# Fitting a nanobody to a Crb2 Tudor domain

How do you grip a surface that is both oily and charged? Our target, the DNA repair protein Crb2 Tudor domain-containing protein from Planctomycetia, sets aromatic rings beside aspartates. A binder that covers the rings risks stripping water from the carboxylates, and has to pay for that somehow.

Here is the target: MLRFLMLSMALLTTTSSMAADFEVGDSVLALWAPDNAFFVGTIVERSTTGYSIVFEDGDTATVAAAQVRKNDIKVDSKVMARWKDGSFYPGTVAKVVGRALYIHYDDGDKGWAPWSWIAVK

And here is our starting nanobody: QVQLVESGGGLVQAGDSLTLSCAASGRIDSTYAFGWFRQHPGKEREFVASIRWSSGYTYYADSVKGRFTISRDDVKNMVYLQMNSLKPEDTAVYYCAASRSRLSLLGPENYDYWGQGTQVTVSS

Folding the sequences together gives this model.
């Protein structure tokens, strides 16, 4: 029991890789079930069944551990990004500058987006 | 479950104003967005305007920008469509709809709940 728990915690807290085991305060991609898409948020509570998330736009959800991924969005990442019309469109991250991303949309449009305008399918 | 009931439709003259109301009830929270759609005879429903409840952020179809305003009342759970400078081409059945999609509010396929519709007729 203890040896199994210690091994599980070590595996779940792997600091050297893209581990699926997350801590309070981590920036993550969390599933928004109505869209079947992942949005950027922060883990604010951890439980035996999953995570409580505050998304970048202030919405909240409780998600299972399998529904959370590392926020590894960086230059050249393929994303869905929100446009002026409020809808998300496919694009590629061209720059990341603190809390903002410059997006090259697949249709040729370009623009700055905050993290709240970013999703992954 | 969410129920939506539209009201305020009617017959008006070109250039007139009209306010549509949508009463929302049931299991609603701030994660919903609301939209107005309209359907011309023999046509598909088309997007008119949307509002995201949590932020109050709004979008408008180009054909109604500057003339129509969508708004909400948090206390009464009401969504409104103020329609100004009405034209004969605004004649349609207007529908209120609700969605929890964060990705798109433009297509009717993105909405899970619909009202019965209210007729707006604009005579020349």
């Amino acid at each position: 029991m203890l040896r199994f728990l210690m091994l599980s915690m070590a595996l779940l807290t792997t600091t050297s890789s893209m581990a699926a085991d997350f801590e309070v305060g981590d920036s993550v991609l969390a599933l928004w079930a109505p869209d079947n898409a992942f949005f950027v948020g922060t883990i604010v509570e951890r439980s035996t069944t999953g995570y409580s998330i505050v998304f970048e736009d202030g919405d909240t959800a409780t998600v299972a551990a399998a529904q959370v991924r590392k926020n590894d969005i960086k230059v050249d990442s393929k994303v869905m990004a929100r446009w002026k019309d409020g809808s998300f469109y496919p694009g590629t991250v061209a720059k990341v500058v603190g809390r903002a991303l410059y997006i090259h949309y697949d249709d040729g449009d370009k623009g700055w987006a905050p993290w709240s305008w970013i999703a992954v399918k | 479950q969410v129920q939506l009931v539209e009201s305020g439709g009617g017959l008006v003259q070109a250039g007139d104003s009209l306010t549509l109301s949508c009463a929302a009830s049931g299991r609603i929270d701030s994660t919903y967005a609301f939209g107005w759609f309209r359907q011309h005879p023999g046509k598909e429903r088309e997007f008119v305007a949307s509002i995201r409840w949590s932020s109050g952020y709004t979008y408008y179809a180009d054909s109604v920008k500057g003339r129509f305003t969508i708004s909400r009342d948090d206390v009464k759970n009401m969504v409104y469509l103020q329609m100004n400078s009405l034209k004969p081409e605004d004649t349609a059945v207007y529908y209120c709809a609700a969605s929890r999609s964060r990705l798109s509010l433009l297509g009717p396929e993105n909405y899970d709940y619909w009202g019965q519709g209210t007729q707006v007729t604009v005579s020349s």

Every structure and outcome here is computed, with binding judged from predicted complexes rather than measured. Numbering runs sequentially along each chain, without an antibody scheme. Each step changes the baseline, our best design so far.

## 1. L106F

The binder bearing L106F is predicted to engage the target less tightly than the baseline does. In CDR3, Leu106 rests on the target's Asp85, and phenylalanine also reaches Gly86. But in CDR2, Tyr57 loses the target's Arg82, while Tyr59 trades Lys84 and Asp85 for Arg82. The ring may be displacing its neighbours.

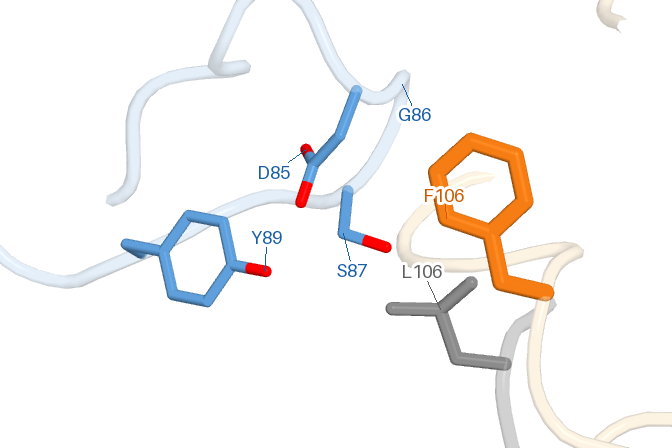
L106F near the target's Asp85 and Gly86, with the old side chain gray, the new one orange and target residues blue. Dashes in these pictures mark polar contacts in a single prediction; only those that persist from model to model count as bonds in the text.

## 2. R102I

The binder with R102I underperforms the baseline badly in the prediction. Arg102, in CDR3, lies against the target's Trp32 and Phe39 and forms salt bridges with Asp57 and Asp59. Isoleucine keeps those rings and the backbone hydrogen bond to Asp35, and even adds Phe88. The salt bridges vanish, though, and extra hydrophobic contact apparently cannot replace them.

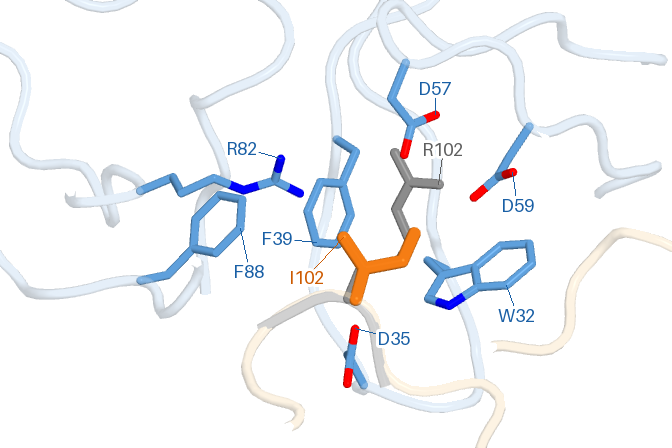
R102I among the target's Trp32, Phe39, Asp57, Asp59 and Phe88.

## 3. L105V

L105V is likely a setback. CDR3's Leu105 only grazes the target's Ser87, and valine brushes both Ser87 and Asp85. Elsewhere, the binder's Arg102 gains contact with Asp59 while its Thr31 loses Trp32. These small shifts offer no clear explanation.

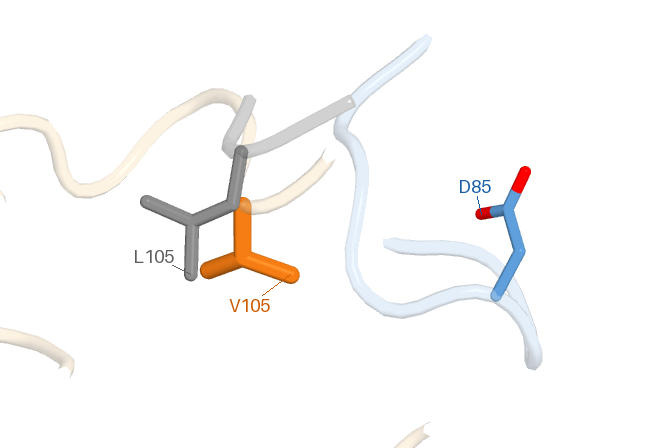
L105V beside the target's Asp85.

## 4. Y59L and L103V

With Y59L and L103V, the binder is predicted to hold the target far less tightly than the baseline does. No reliable complex emerges. In the baseline, Tyr59 leans on the target's Lys84 and Asp85, while CDR3's Leu103 nestles against Asp35, Phe39 and Phe88. Both side chains shrink, so we cannot divide the blame.

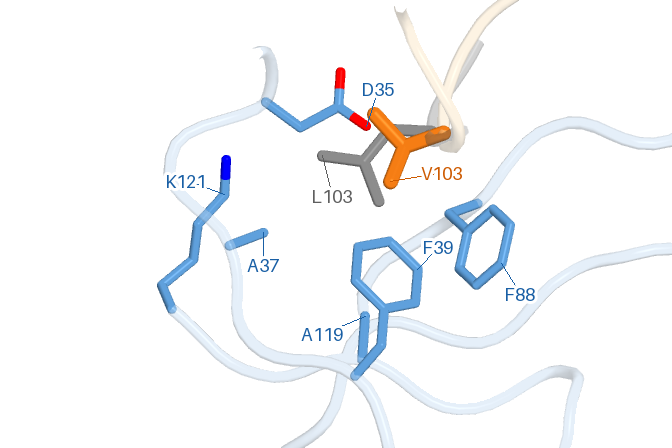
L103V with the target's Asp35, Phe39 and Phe88.

## 5. L103A

The binder with L103A falls far short of the computed baseline, and its placement is uncertain. Leu103 hydrogen-bonds through its backbone to the target's Asp35 and to the backbone of Phe88. Alanine could in principle do the same, which suggests that leucine's hydrophobic bulk is what holds this stretch in place.

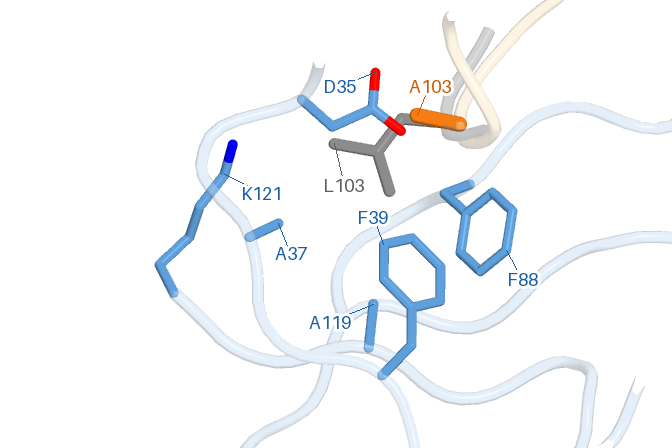
L103A near the target's Ala37, Phe39 and Phe88.

## 6. L103R

L103R is likely a major setback. Again, the model cannot place the binder convincingly. Arginine offers length, and a charge that might seem to suit the target's Asp35. But the spot leucine fills against Phe39 and Phe88 probably needs a nonpolar side chain of the right size.

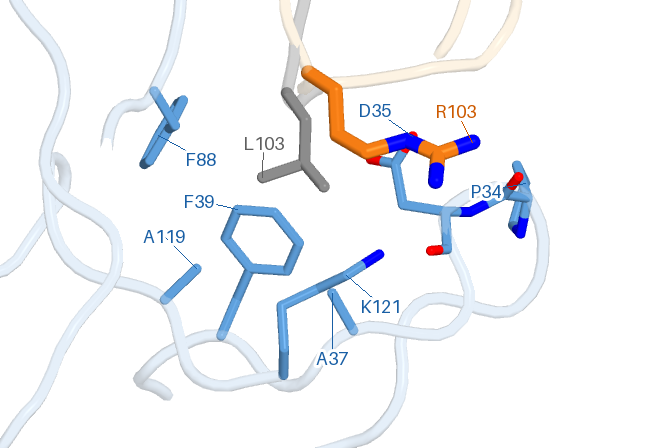
L103R, laid onto the earlier design's pose, near the target's Asp35, Phe39 and Phe88.

## 7. Y57L and S101H

The binder bearing Y57L and S101H is predicted to engage the target more tightly than the baseline does. In CDR3, Ser101 hydrogen-bonds to the target's Asp35; histidine keeps that bond and also reaches the backbone of Pro34. Meanwhile, leucine at 57 only skims the target's Arg82, where tyrosine sat firmly, and the binder's Tyr59 loses Lys84. The new hydrogen bond is an appealing explanation, but neither change is tested alone. Both enter the baseline.

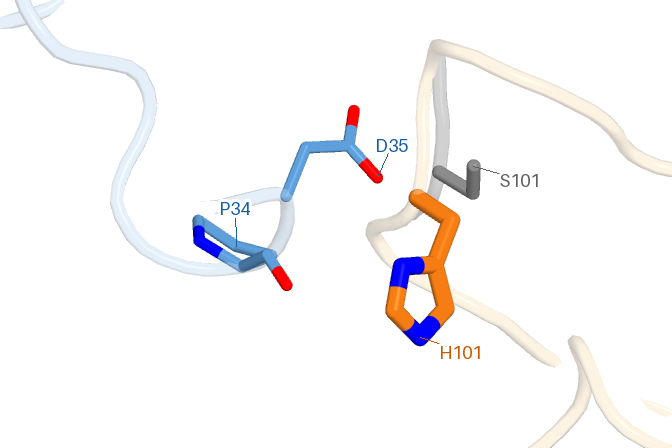
S101H beside the target's Pro34 and Asp35.

## 8. R102N and L106G

The binder with R102N and L106G is expected to trail the new baseline by a wide margin. It has no dependable pose. Asparagine lacks the charge for salt bridges to the target's Asp57 and Asp59, and glycine has no side chain to rest on Asp85. Either loss could contribute.

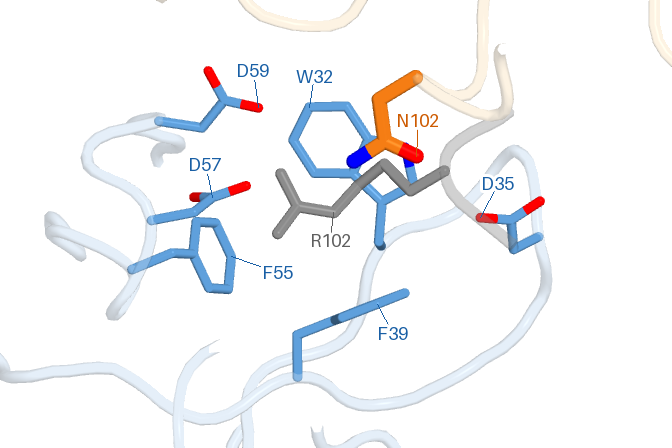
R102N, laid onto the earlier design's pose, near the target's Trp32, Phe39, Asp57 and Asp59.

## 9. S55R and L103E

Together, S55R and L103E are likely a severe setback. We get no trustworthy complex. CDR2's Ser55 hardly meets the target's Asp57, and we cannot tell what arginine does there. Glutamate at 103 would put negative charge against the target's phenylalanines and Asp35, a plausible problem that this pairing does not isolate.

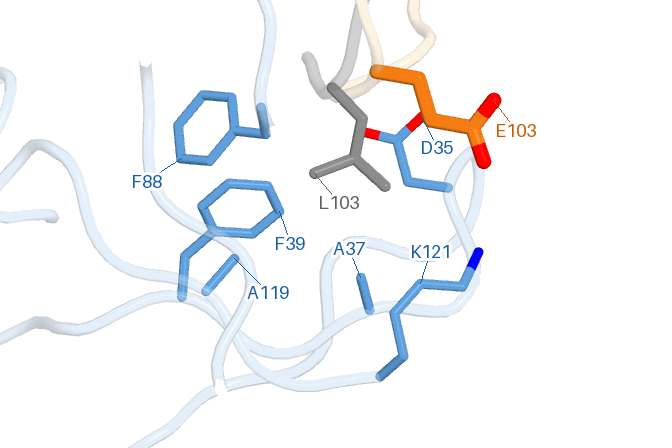
L103E, laid onto the earlier design's pose, near the target's Asp35, Phe39 and Phe88.

## 10. H101E

The binder bearing H101E is predicted to bind far more weakly than the baseline. Its pose is unresolved. Think about what serine and histidine share: both can donate a hydrogen bond to the target's Asp35. Charged glutamate cannot, and would probably repel that aspartate.

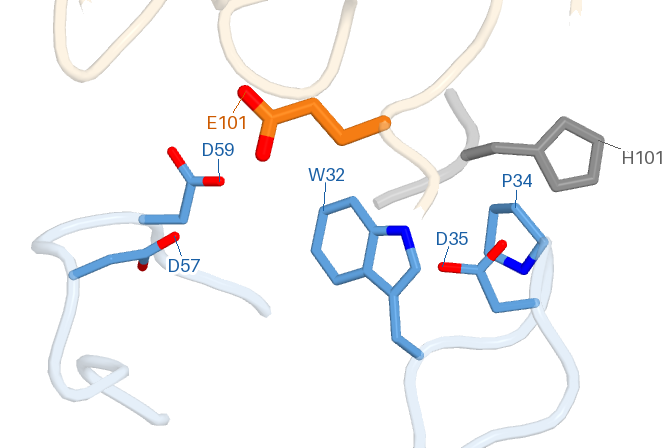
H101E, laid onto the earlier design's pose, near the target's Pro34 and Asp35.

## 11. T31N

The binder with T31N roughly matches the baseline in the prediction. Like threonine, asparagine at this CDR1 position touches the target's Trp32, and it adds a hydrogen bond to the backbone of Thr60. That bond may merely replace one to water. We keep threonine.

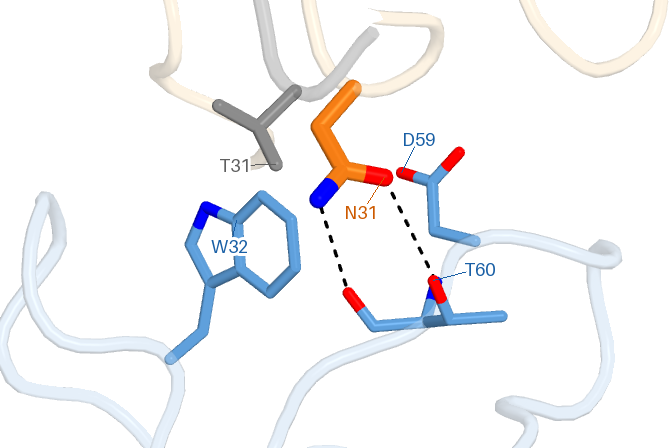
T31N near the target's Trp32 and Thr60.

## 12. R100G

R100G is likely a large setback. Glycine preserves this CDR3 residue's backbone hydrogen bond to the target's Trp32 but gives up arginine's contact with Pro34. The binder's Thr31 also leaves Trp32, and a new salt bridge from its Arg52 to Asp57 does not compensate. Arginine may help brace the loops.

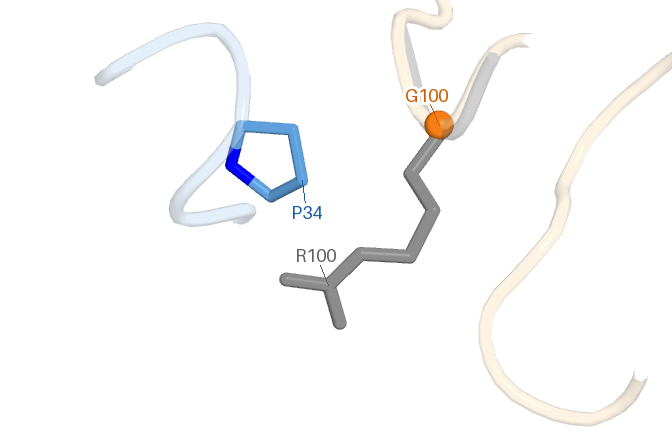
R100G beside the target's Pro34.

## 13. R102S

The binder bearing R102S is predicted to engage the target much less tightly than the baseline does. The model settles on no credible arrangement. Short, neutral serine can presumably neither cover the target's Trp32 and Phe39 nor balance Asp57 and Asp59.

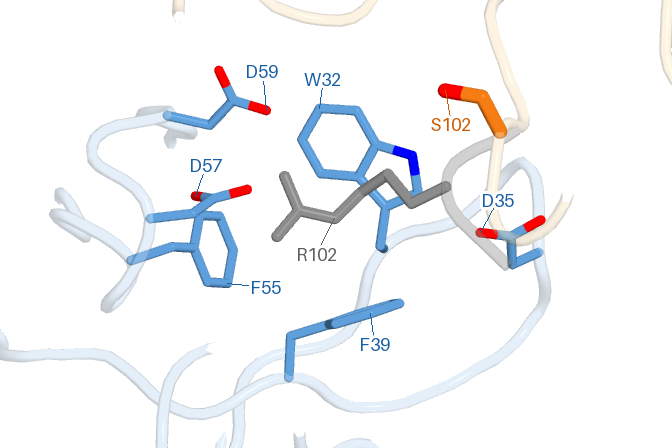
R102S, laid onto the earlier design's pose, near the target's Trp32, Phe39, Asp57 and Asp59.

## 14. R100L and L106Y

The binder with R100L and L106Y is computed to underperform the baseline heavily. Locally, little looks amiss: Leu100 keeps arginine's contacts with the target's Trp32 and Pro34, while Tyr106 retains Asp85, hydrogen-bonds to its backbone and adds Ser87. But the binder's Thr31 loses Trp32, and its Arg52 approaches the target's like-charged Arg82. Those shifts may matter, though we cannot assign them to either change.

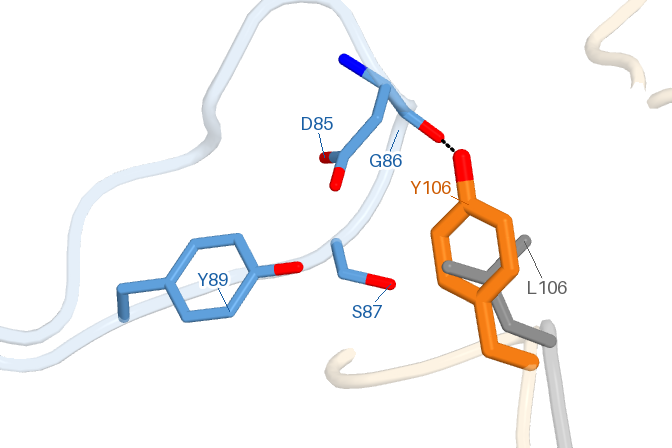
L106Y near the target's Asp85, Gly86 and Ser87.

## 15. R102K

R102K is likely an improvement. Lysine keeps everything arginine has: contact with the target's Trp32, Phe39 and Asp59, the backbone bond to Asp35, and salt bridges to Asp57 and Asp59. Next door, the binder's His101 settles against Asp35. Lysine's compact charged tip may fit better, although the contacts alone do not establish that. We carry it forward.

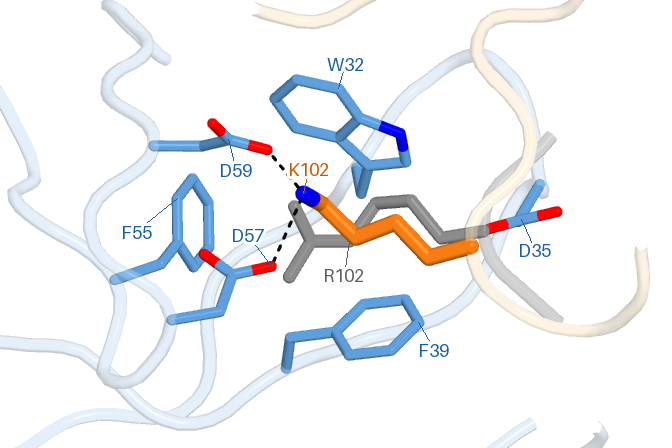
R102K among the target's Trp32, Phe39, Asp57 and Asp59.

## What this target wants

Our best design carries Y57L, S101H and R102K. It is predicted to bind far better than the start, with a confidently modelled interface.

Here is its sequence: QVQLVESGGGLVQAGDSLTLSCAASGRIDSTYAFGWFRQHPGKEREFVASIRWSSGLTYYADSVKGRFTISRDDVKNMVYLQMNSLKPEDTAVYYCAASRHKLSLLGPENYDYWGQGTQVTVSS

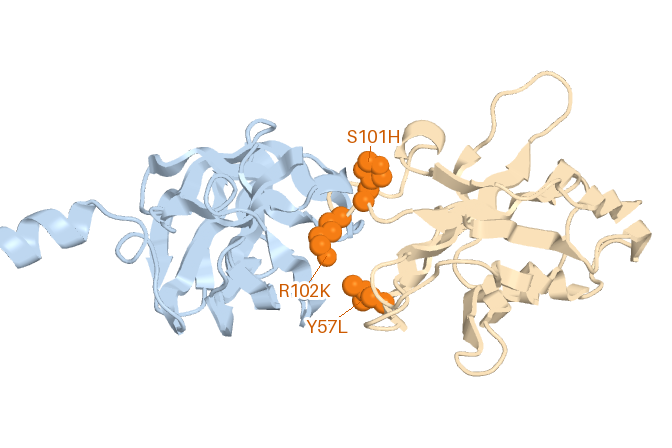
The final complex, with the target pale blue, the binder pale orange and side chains that differ from the start as orange spheres.

So, how do we grip this surface? The predictions favor letting CDR3 positions 100 to 103 carry the interface. At 102, they want a long, positive side chain that lies along the target's Trp32 and Phe39 and pairs with Asp57 and Asp59, with lysine ahead of arginine. At 103, they favor leucine against Phe39 and Phe88. At 101, they favor a hydrogen-bond donor for Asp35, with histidine also reaching Pro34's backbone. At 100, they favor keeping arginine against Pro34.

Around that core, the binder's Thr31 touches Trp32, its Ser104 hydrogen-bonds to Ser87, and its Tyr59 hydrogen-bonds to Arg82 while resting on Asp85 and Gly86.

The predictions argue against neutral residues at 102, small or charged ones at 103, an acid at 101 and glycine at 100. They also discourage valine at 105 and an aromatic ring at 106. Above all, they favor matching the rings and the carboxylates together, since added contact alone is no guarantee of tighter modelled binding.